# Side-chain replacements in a nanobody designed against 5-hydroxyisourate hydrolase

Target, bacterial 5-hydroxyisourate hydrolase: MATLTSHTLNGTDGTHAGEIPVTLTNLTTSTVTFTAQMDEGGRLSENIDAKDIDPDAMYELVFDTAGYWAARNMPAAVTQIALRFAMTDPEGAYHMPVILNPNSYSMWTSR

Starting nanobody, numbered sequentially along the chain: QVQLVESGGGLVQAGGSLRLSCAASGYTDSIDYVGWFRQAPGKEREGVAAMMVEDGSTLYADSVKGRFTISRDKGKNTVYLQMDSLKPEDTATYYCAAVDLSDYERDEFHWGQGTQVTVSS

Predicted structure:
């Protein structure tokens, strides 16, 4: 079983960025693996059955951030963030955190 | 955990300069993102400058671009904010912040106690 985790943090005020819709898609087959929403603390933790992971596929995790900024009356040029990666270990742990700003974002993950 | 201590605040006339320092101790090797935030009385805290530690890329609030510079001394585990051409609206408590983005359980902002900057007109 693989674990996909994420945390969306707000870089404009140093808080967390909650309730952002997210979608993980297998781009190789054009199928949705899951849809979810970041919780109030900006956290996501999804378990994916190993049999549902294709180690050769390209996956895309999309954060729909436009609504988050709109609710705060903050104009934003970055309205969606898409991270593309492989899950070559169907039993792996994958952490995909993002620090959000209206016109930029920062992301780092470890191996 | 990481501990952050700011210094270098003070009173300065408009147009002047200050350099803030942030000394980091504890488990500093895992920090991926460092930054400076500020909060004036009656206002919300706002991000001023940030740096990704590995590649040194930086980000600035529009209100300080061209006037403020974030930098880091890796050997001293110290982050700096050089503040030039200071304006009265820069008056605030300045906080150093750090994030370990690689660990789901620790990827949150860690804060210093803050240092006061007052810019007189």
């Amino acid at each position: 079983m693989a674990t996909l985790t994420s945390h969306t943090l707000n870089g404009t005020d140093g808080t967390h960025a909650g309730e952002i819709p997210v979608t993980l898609t297998n781009l190789t087959t054009s199928t949705v693996t899951f849809t979810a929403q970041m919780d109030e603390g900006g956290r996501l933790s999804e378990n994916i059955d190993a049999k549902d992971i294709d180690p050769d596929a390209m996956y895309e995790l999309v954060f729909d951030t436009a609504g988050y900024w709109a609710a705060r009356n903050m104009p934003a040029a970055v309205t969606q963030i898409a991270l593309r990666f492989a899950m070559t270990d169907p039993e792996g742990a994958y952490h995909m955190p993002v620090i959000l700003n209206p016109n930029s974002y920062s992301m780092w993950t470890s191996r | 955990q990481v501990q952050l201590v700011e210094s270098g605040g003070g009173l300065v006339q408009a147009g002047g300069s200050l350099r803030l320092s942030c000394a980091a101790s504890g488990y500093t090797d895992s920090i991926d993102y460092v930054g400076w935030f500020r909060q004036a009385p009656g206002k919300e805290r706002e991000g001023v400058a940030a740096m990704m530690v590995e590649d040194g890329s930086t980000l600035y609030a529009d209100s300080v671009k061209g006037r403020f510079t974030i930098s880091r001394d890796k050997g001293k585990n110290t982050v700096y904010l050089q503040m030039d051409s200071l304006k009265p609206e820069d008056t605030a408590t300045y906080y150093c912040a750090a994030v370990d983005l690689s660990d789901y359980e620790r990827d949150e902002f860690h804060w210093g106690q803050g240092t006061q900057v007052t810019v007189s007109s």

All structures and binding effects described here were computed, and none was measured in a laboratory.

## CDR3 near target Arg43 and His95

For the Asp103Leu/Tyr104Ile variant, predicted affinity stayed about level with the parent, the best design so far and here the starting nanobody. Binder position 103 only grazed target His95 with either side chain. Tyr104 had rested against target Thr5, Ser6, Arg43 and His95, whereas isoleucine kept Thr5, His95 and the backbone hydrogen bond to Arg43. Elsewhere, binder Val99 reached target Leu9 and binder Phe37 lost target Gly11. The parent was retained.

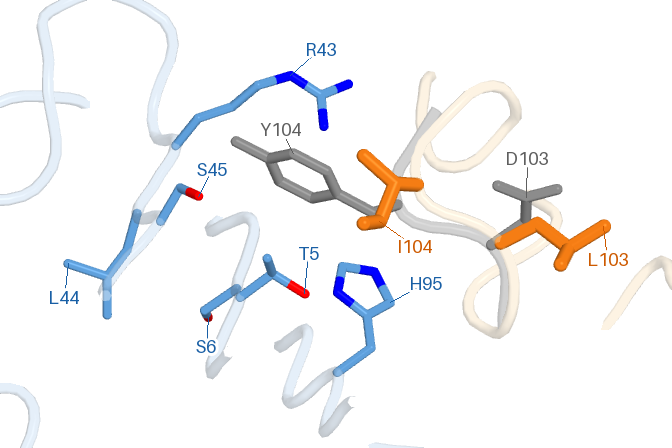
Tyr104Ile and Asp103Leu beside target Thr5, Arg43 and His95, with old side chains gray, new ones orange and target residues blue. Each close-up shows one of several predicted models, with close polar atoms joined by dashes; a bond that most other predictions lack is treated as absent in the text.

When introduced together, Ser102Asp and Asp103Glu had little effect on predicted binding. Both CDR3 positions lay at the margin of the interface. Asp102 brushed target Trp108 as well as the His95 and Ser110 that serine had approached, and Glu103 remained in marginal contact with His95. Neither carboxylate found a firm partner, and neither replacement was kept.

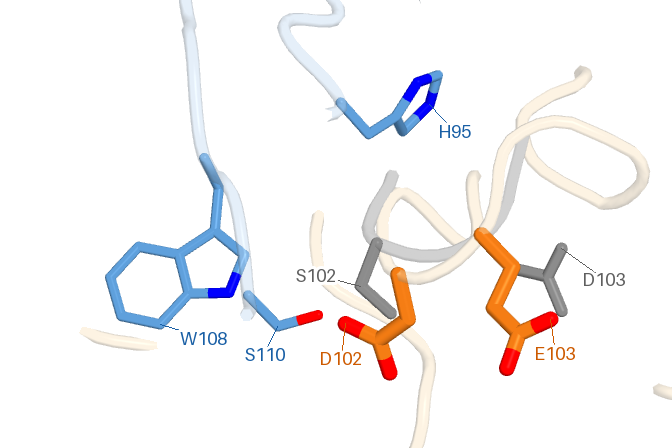
Ser102Asp and Asp103Glu with target His95, Trp108 and Ser110.

The binder bearing Glu54Leu and Tyr104Phe was predicted to underperform the parent and was set aside. In CDR2, Leu54 lay against target Trp108 as glutamate had. Phe104, lacking the tyrosine hydroxyl, lost target Ser6 but kept the other contacts. These small differences did not clearly explain the decline or show which replacement caused it.

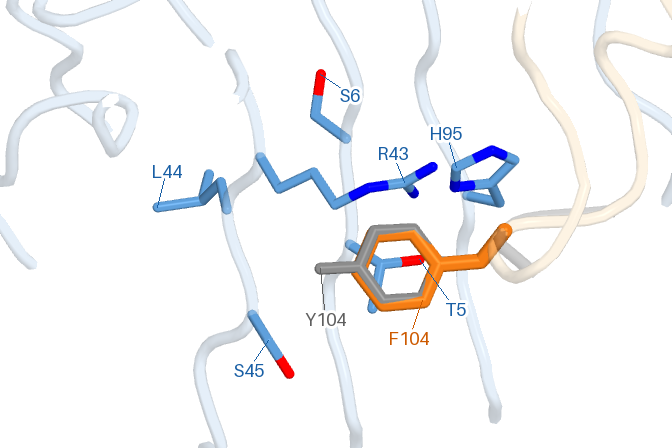
Tyr104Phe with target Thr5, Ser6, Arg43 and His95.

The sequence containing Tyr104Asp alone was modelled to bind about as tightly as the parent, which stayed in place. Aspartate gave up the packing against target Thr5, Ser6 and Arg43 but preserved the His95 contact and the backbone hydrogen bond to Arg43. The aromatic ring therefore seemed dispensable in this background, perhaps because a main-chain bond can survive a change of side chain.

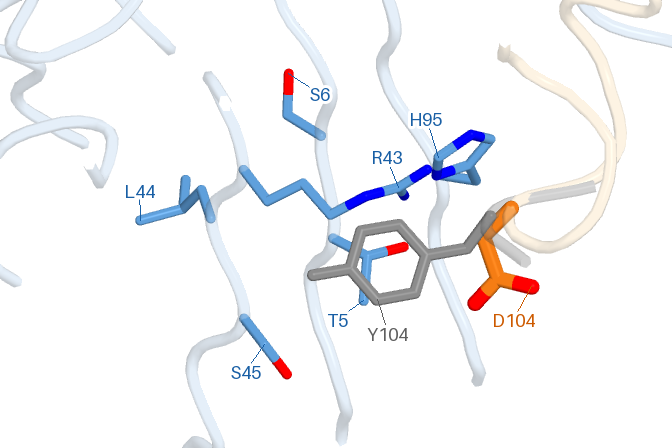
Tyr104Asp with target Thr5, Ser6, Arg43 and His95.

## CDR1 and CDR2 against target Ile99, Ser106 and Trp108

The computed effect of Asp32Arg, in CDR1, was favorable for binding. Aspartate had both touched and hydrogen-bonded to target Trp108, and arginine kept only the packing. Binder Ser102 also settled against Trp108, and binder Tyr104 reached target Ser45. A long, cationic side chain can lie favorably along an indole ring, which may have outweighed the lost hydrogen bond. This variant became the parent.

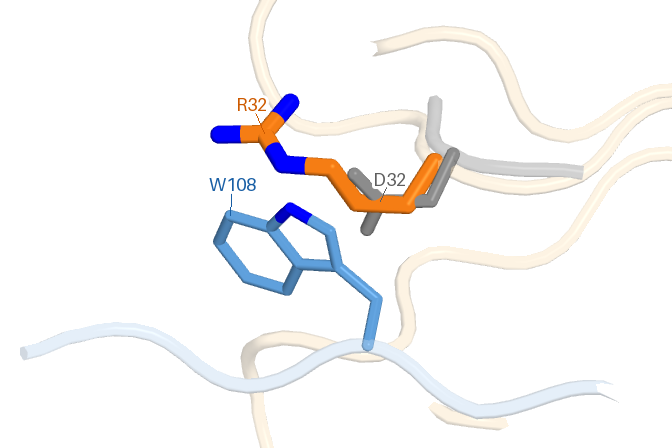
Asp32Arg next to target Trp108.

For the Tyr33Ile variant, predicted affinity fell far below that of the parent. Binder Tyr33 had lain against target Ile99 and Ser106, but with isoleucine the complex could not be modelled reliably. Hydrophobicity alone was apparently insufficient, and a short, branched side chain may have lacked the reach and flat face of the ring. Tyrosine was kept.

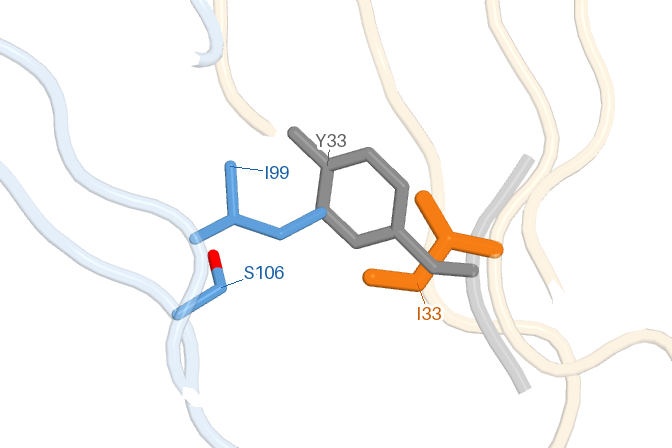
Tyr33Ile with target Ile99 and Ser106.

Introducing Arg32Lys together with Tyr33Ile severely impaired predicted binding. Again no dependable arrangement emerged, so the fate of the CDR1 contacts with target Trp108, Ile99 and Ser106 could not be read. Because Tyr33Ile had done as much alone, this discarded variant said little about lysine.

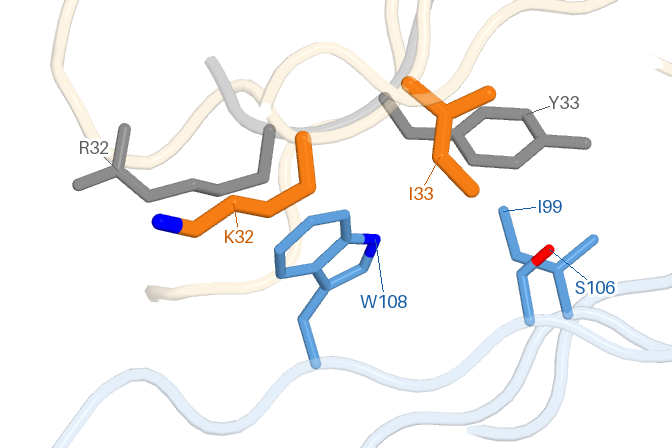
Tyr33Ile and Arg32Lys with target Ile99, Ser106 and Trp108.

The binder bearing Arg32Thr and Met52Arg was predicted to underperform the parent by a wide margin and was dropped. Its position on the target was too uncertain to assign contacts. Threonine shortened the side chain facing target Trp108, while Arg52 put a charge where CDR2 had offered a nonpolar methionine to target Ser106. Either replacement could have been responsible.

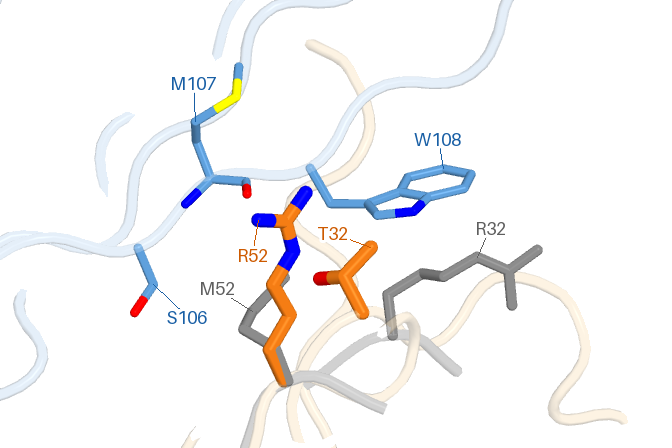
Met52Arg and Arg32Thr, superimposed on the parent's pose, with target Ser106, Met107 and Trp108.

## CDR contacts from target His7 to Trp108

The sequence containing Leu59Gln and Asp107Asn was expected to bind more tightly than the parent, and both replacements were carried forward. In CDR2, Leu59 had scarcely reached target Asn101 and Ser104. The glutamine amide, able to donate and accept, hydrogen-bonded to both and to target Ser106.

In CDR3, Asn107 gave up aspartate's salt bridge with target Arg43 and its side-chain hydrogen bond to target His7. It gained a backbone hydrogen bond to Arg43 and packing against target His95, while retaining the backbone bond to His7 and the hydrogen bond to His95. Binder Val99 also met target Ile99. This variant alone could not apportion the gain between the two amides.

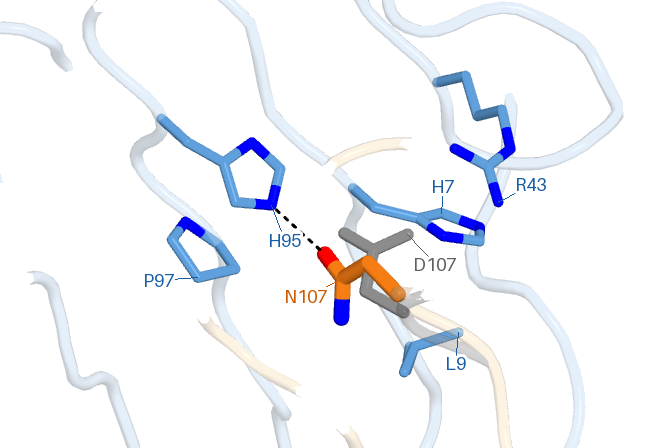
Asp107Asn with target His7, Arg43 and His95.

Leu101Met combined with Ser102Asp was favorable for predicted binding and gave the next parent. Binder Met101 kept leucine's contacts with target Pro97, Ile99 and Trp108 and added target Met107. Asp102 merely brushed Trp108, where serine had packed, and binder Glu54 lost a hydrogen bond to the same residue. The longer, flexible methionine plausibly fitted this nonpolar patch better, although it was not tested separately.

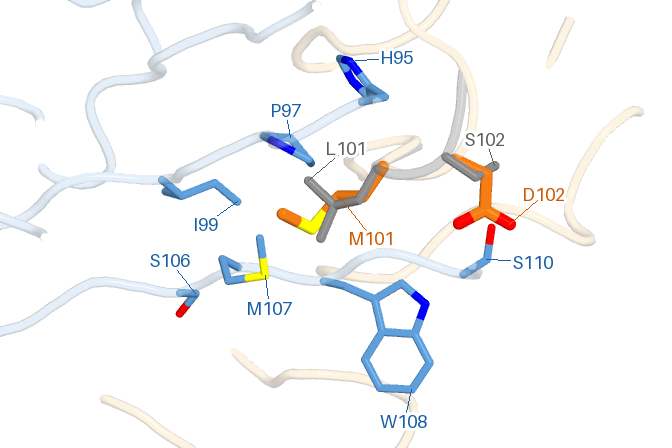
Leu101Met and Ser102Asp with target Pro97, Ile99, Met107 and Trp108.

For the Asn107Ser variant, computed affinity fell relative to the parent. Serine maintained the backbone hydrogen bonds to target His7 and Arg43 but lost both the packing and the hydrogen bond with target His95. Binder Tyr104 also left target Ser45. Serine was probably too short to span the two histidines, and asparagine was retained.

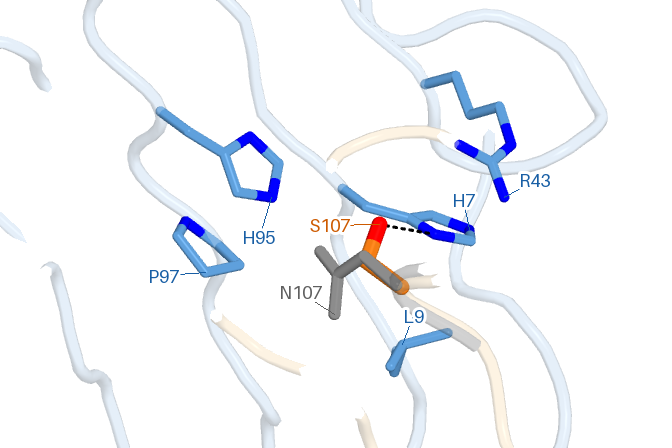
Asn107Ser with target His7, Arg43 and His95.

When introduced into the parent, Arg32Lys and Glu105Arg impaired predicted binding. Lys32 still lay against target Trp108, but Arg105 lost the backbone hydrogen bond that binder Glu105 had made to target Arg43. Repulsion between the two arginines was a plausible cause, though a cost from lysine could not be excluded. Neither replacement was adopted.

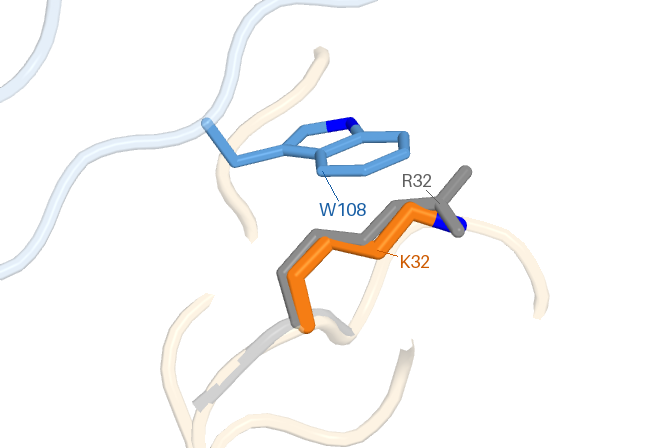
Arg32Lys next to target Trp108.

The binder bearing the reversion Asn107Asp was predicted to underperform the parent. Aspartate restored the salt bridge with target Arg43 and the side-chain hydrogen bond to target His7. It lost the backbone bond to Arg43 and the packing against target His95, and binder Tyr104 again left target Ser45. This single replacement indicated that the neutral amide suited the site better, possibly because a carboxylate is costlier to strip of water. Asn107 stayed.

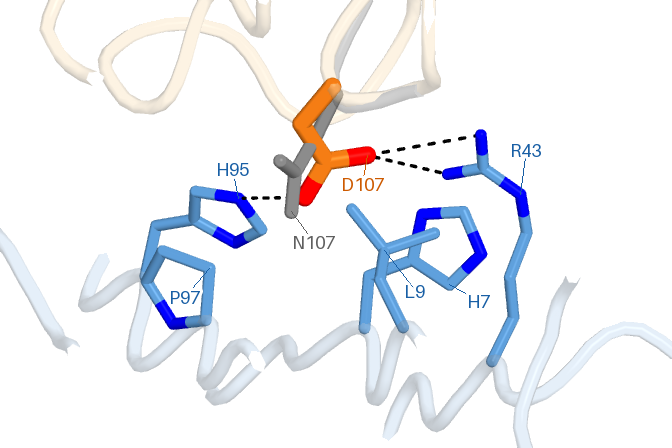
Asn107Asp with target His7, Arg43 and His95.

## CDR1 and CDR3 around target Leu9, Arg43 and Trp108

The sequence containing Arg32Gly and Val99Asn was modelled to bind far more loosely than the parent and was not kept. Glycine left only a glancing contact with target Trp108. Binder Val99 had fitted against target Leu9 and Ile99, whereas polar asparagine only skimmed Leu9. Binder Met52 and Asp102 gained contact with Trp108, and Asp102 bonded to the target Ser110 backbone, but binder Tyr104, Asn107 and Phe109 each lost packing. Poorer coverage of both nonpolar sites probably contributed, in unknown proportions.

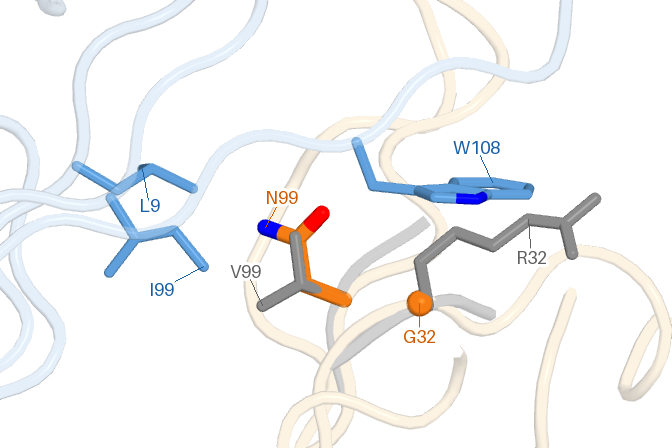
Val99Asn and Arg32Gly with target Leu9, Ile99 and Trp108.

The predicted effect of Arg32Tyr with Tyr104Trp was strongly unfavorable, leaving the parent unchanged. Tyr32 still packed against target Trp108. Trp104 gained target Leu44 but lost Ser6 and His95, and binder Met101 lost target Ile99 and Met107. The bulky indole may have displaced CDR3, although the loss of Arg32 could also have mattered.

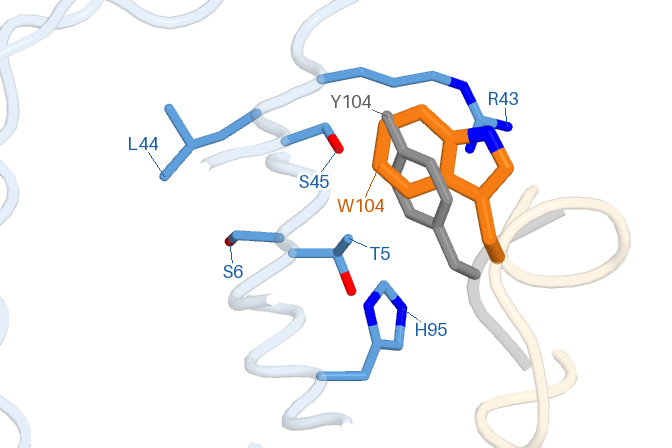
Tyr104Trp with target Ser6, Arg43, Leu44 and His95.

For the Tyr33Ser/Val99Thr variant, predicted affinity fell steeply, and no trustworthy model of the complex was obtained. Both replacements put small hydroxyl-bearing side chains where the parent had packed against target Ile99, with Tyr33 also covering target Ser106 and Val99 covering target Leu9. The result agreed with the earlier sensitivity of Tyr33 but did not isolate either replacement. Neither was retained.

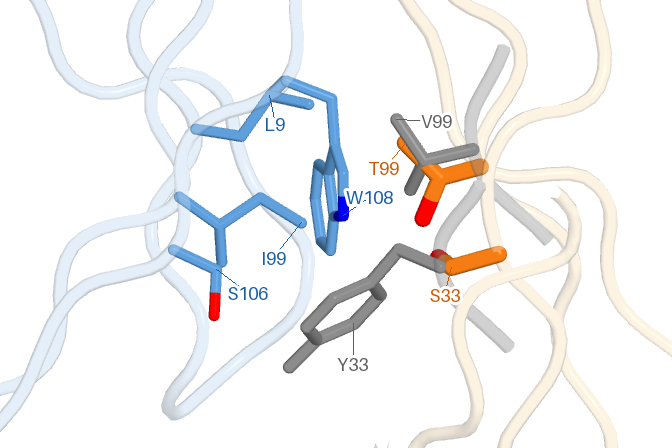
Val99Thr and Tyr33Ser with target Leu9, Ile99 and Ser106.

## The complete interface

The best design carried Asp32Arg, Leu59Gln, Leu101Met, Ser102Asp and Asp107Asn. It was predicted to bind far better than the starting nanobody, with a confidently modelled interface.

Final nanobody: QVQLVESGGGLVQAGGSLRLSCAASGYTDSIRYVGWFRQAPGKEREGVAAMMVEDGSTQYADSVKGRFTISRDKGKNTVYLQMDSLKPEDTATYYCAAVDMDDYERNEFHWGQGTQVTVSS

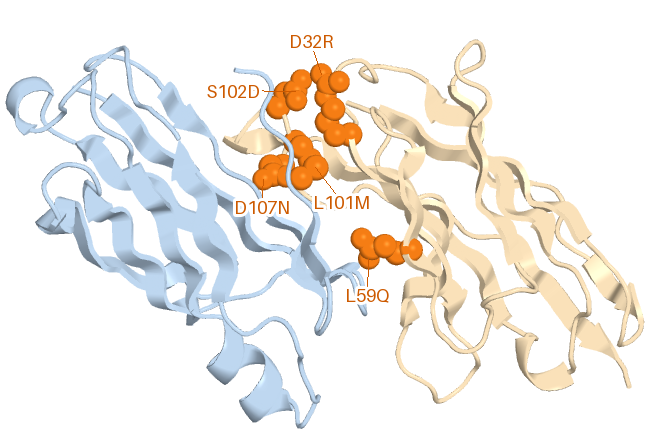
The final complex, with the target pale blue, the binder pale orange and side chains that differ from the start shown as orange spheres.

The predictions favored close packing over target Leu9, Pro97, Ile99, Met107 and Trp108. The binder supplied it with aromatic Tyr33, nonpolar Val99 and Met101, and the long side chain of Arg32, while Met52 covered target Ser106. Neutral amides were favored at the polar sites: binder Asn107 against target His7 and His95 and, on less direct evidence, binder Gln59 against target Asn101, Ser104 and Ser106.

Binder positions 104, 105 and 107 held target Arg43 through backbone hydrogen bonds, and positions 102 to 104 tolerated several side chains. Binder Phe37, Arg45, Gly47, Phe109 and Trp111 lined target Leu9 to Gly14 but were never varied.

The clearest replacements to avoid, by prediction, were isoleucine at binder position 33 and serine or aspartate at 107. Paired replacements also cautioned against giving up Arg32 or placing serine at 33, polar residues at 99, leucine at 54, tryptophan at 104, or arginine at 52 or 105.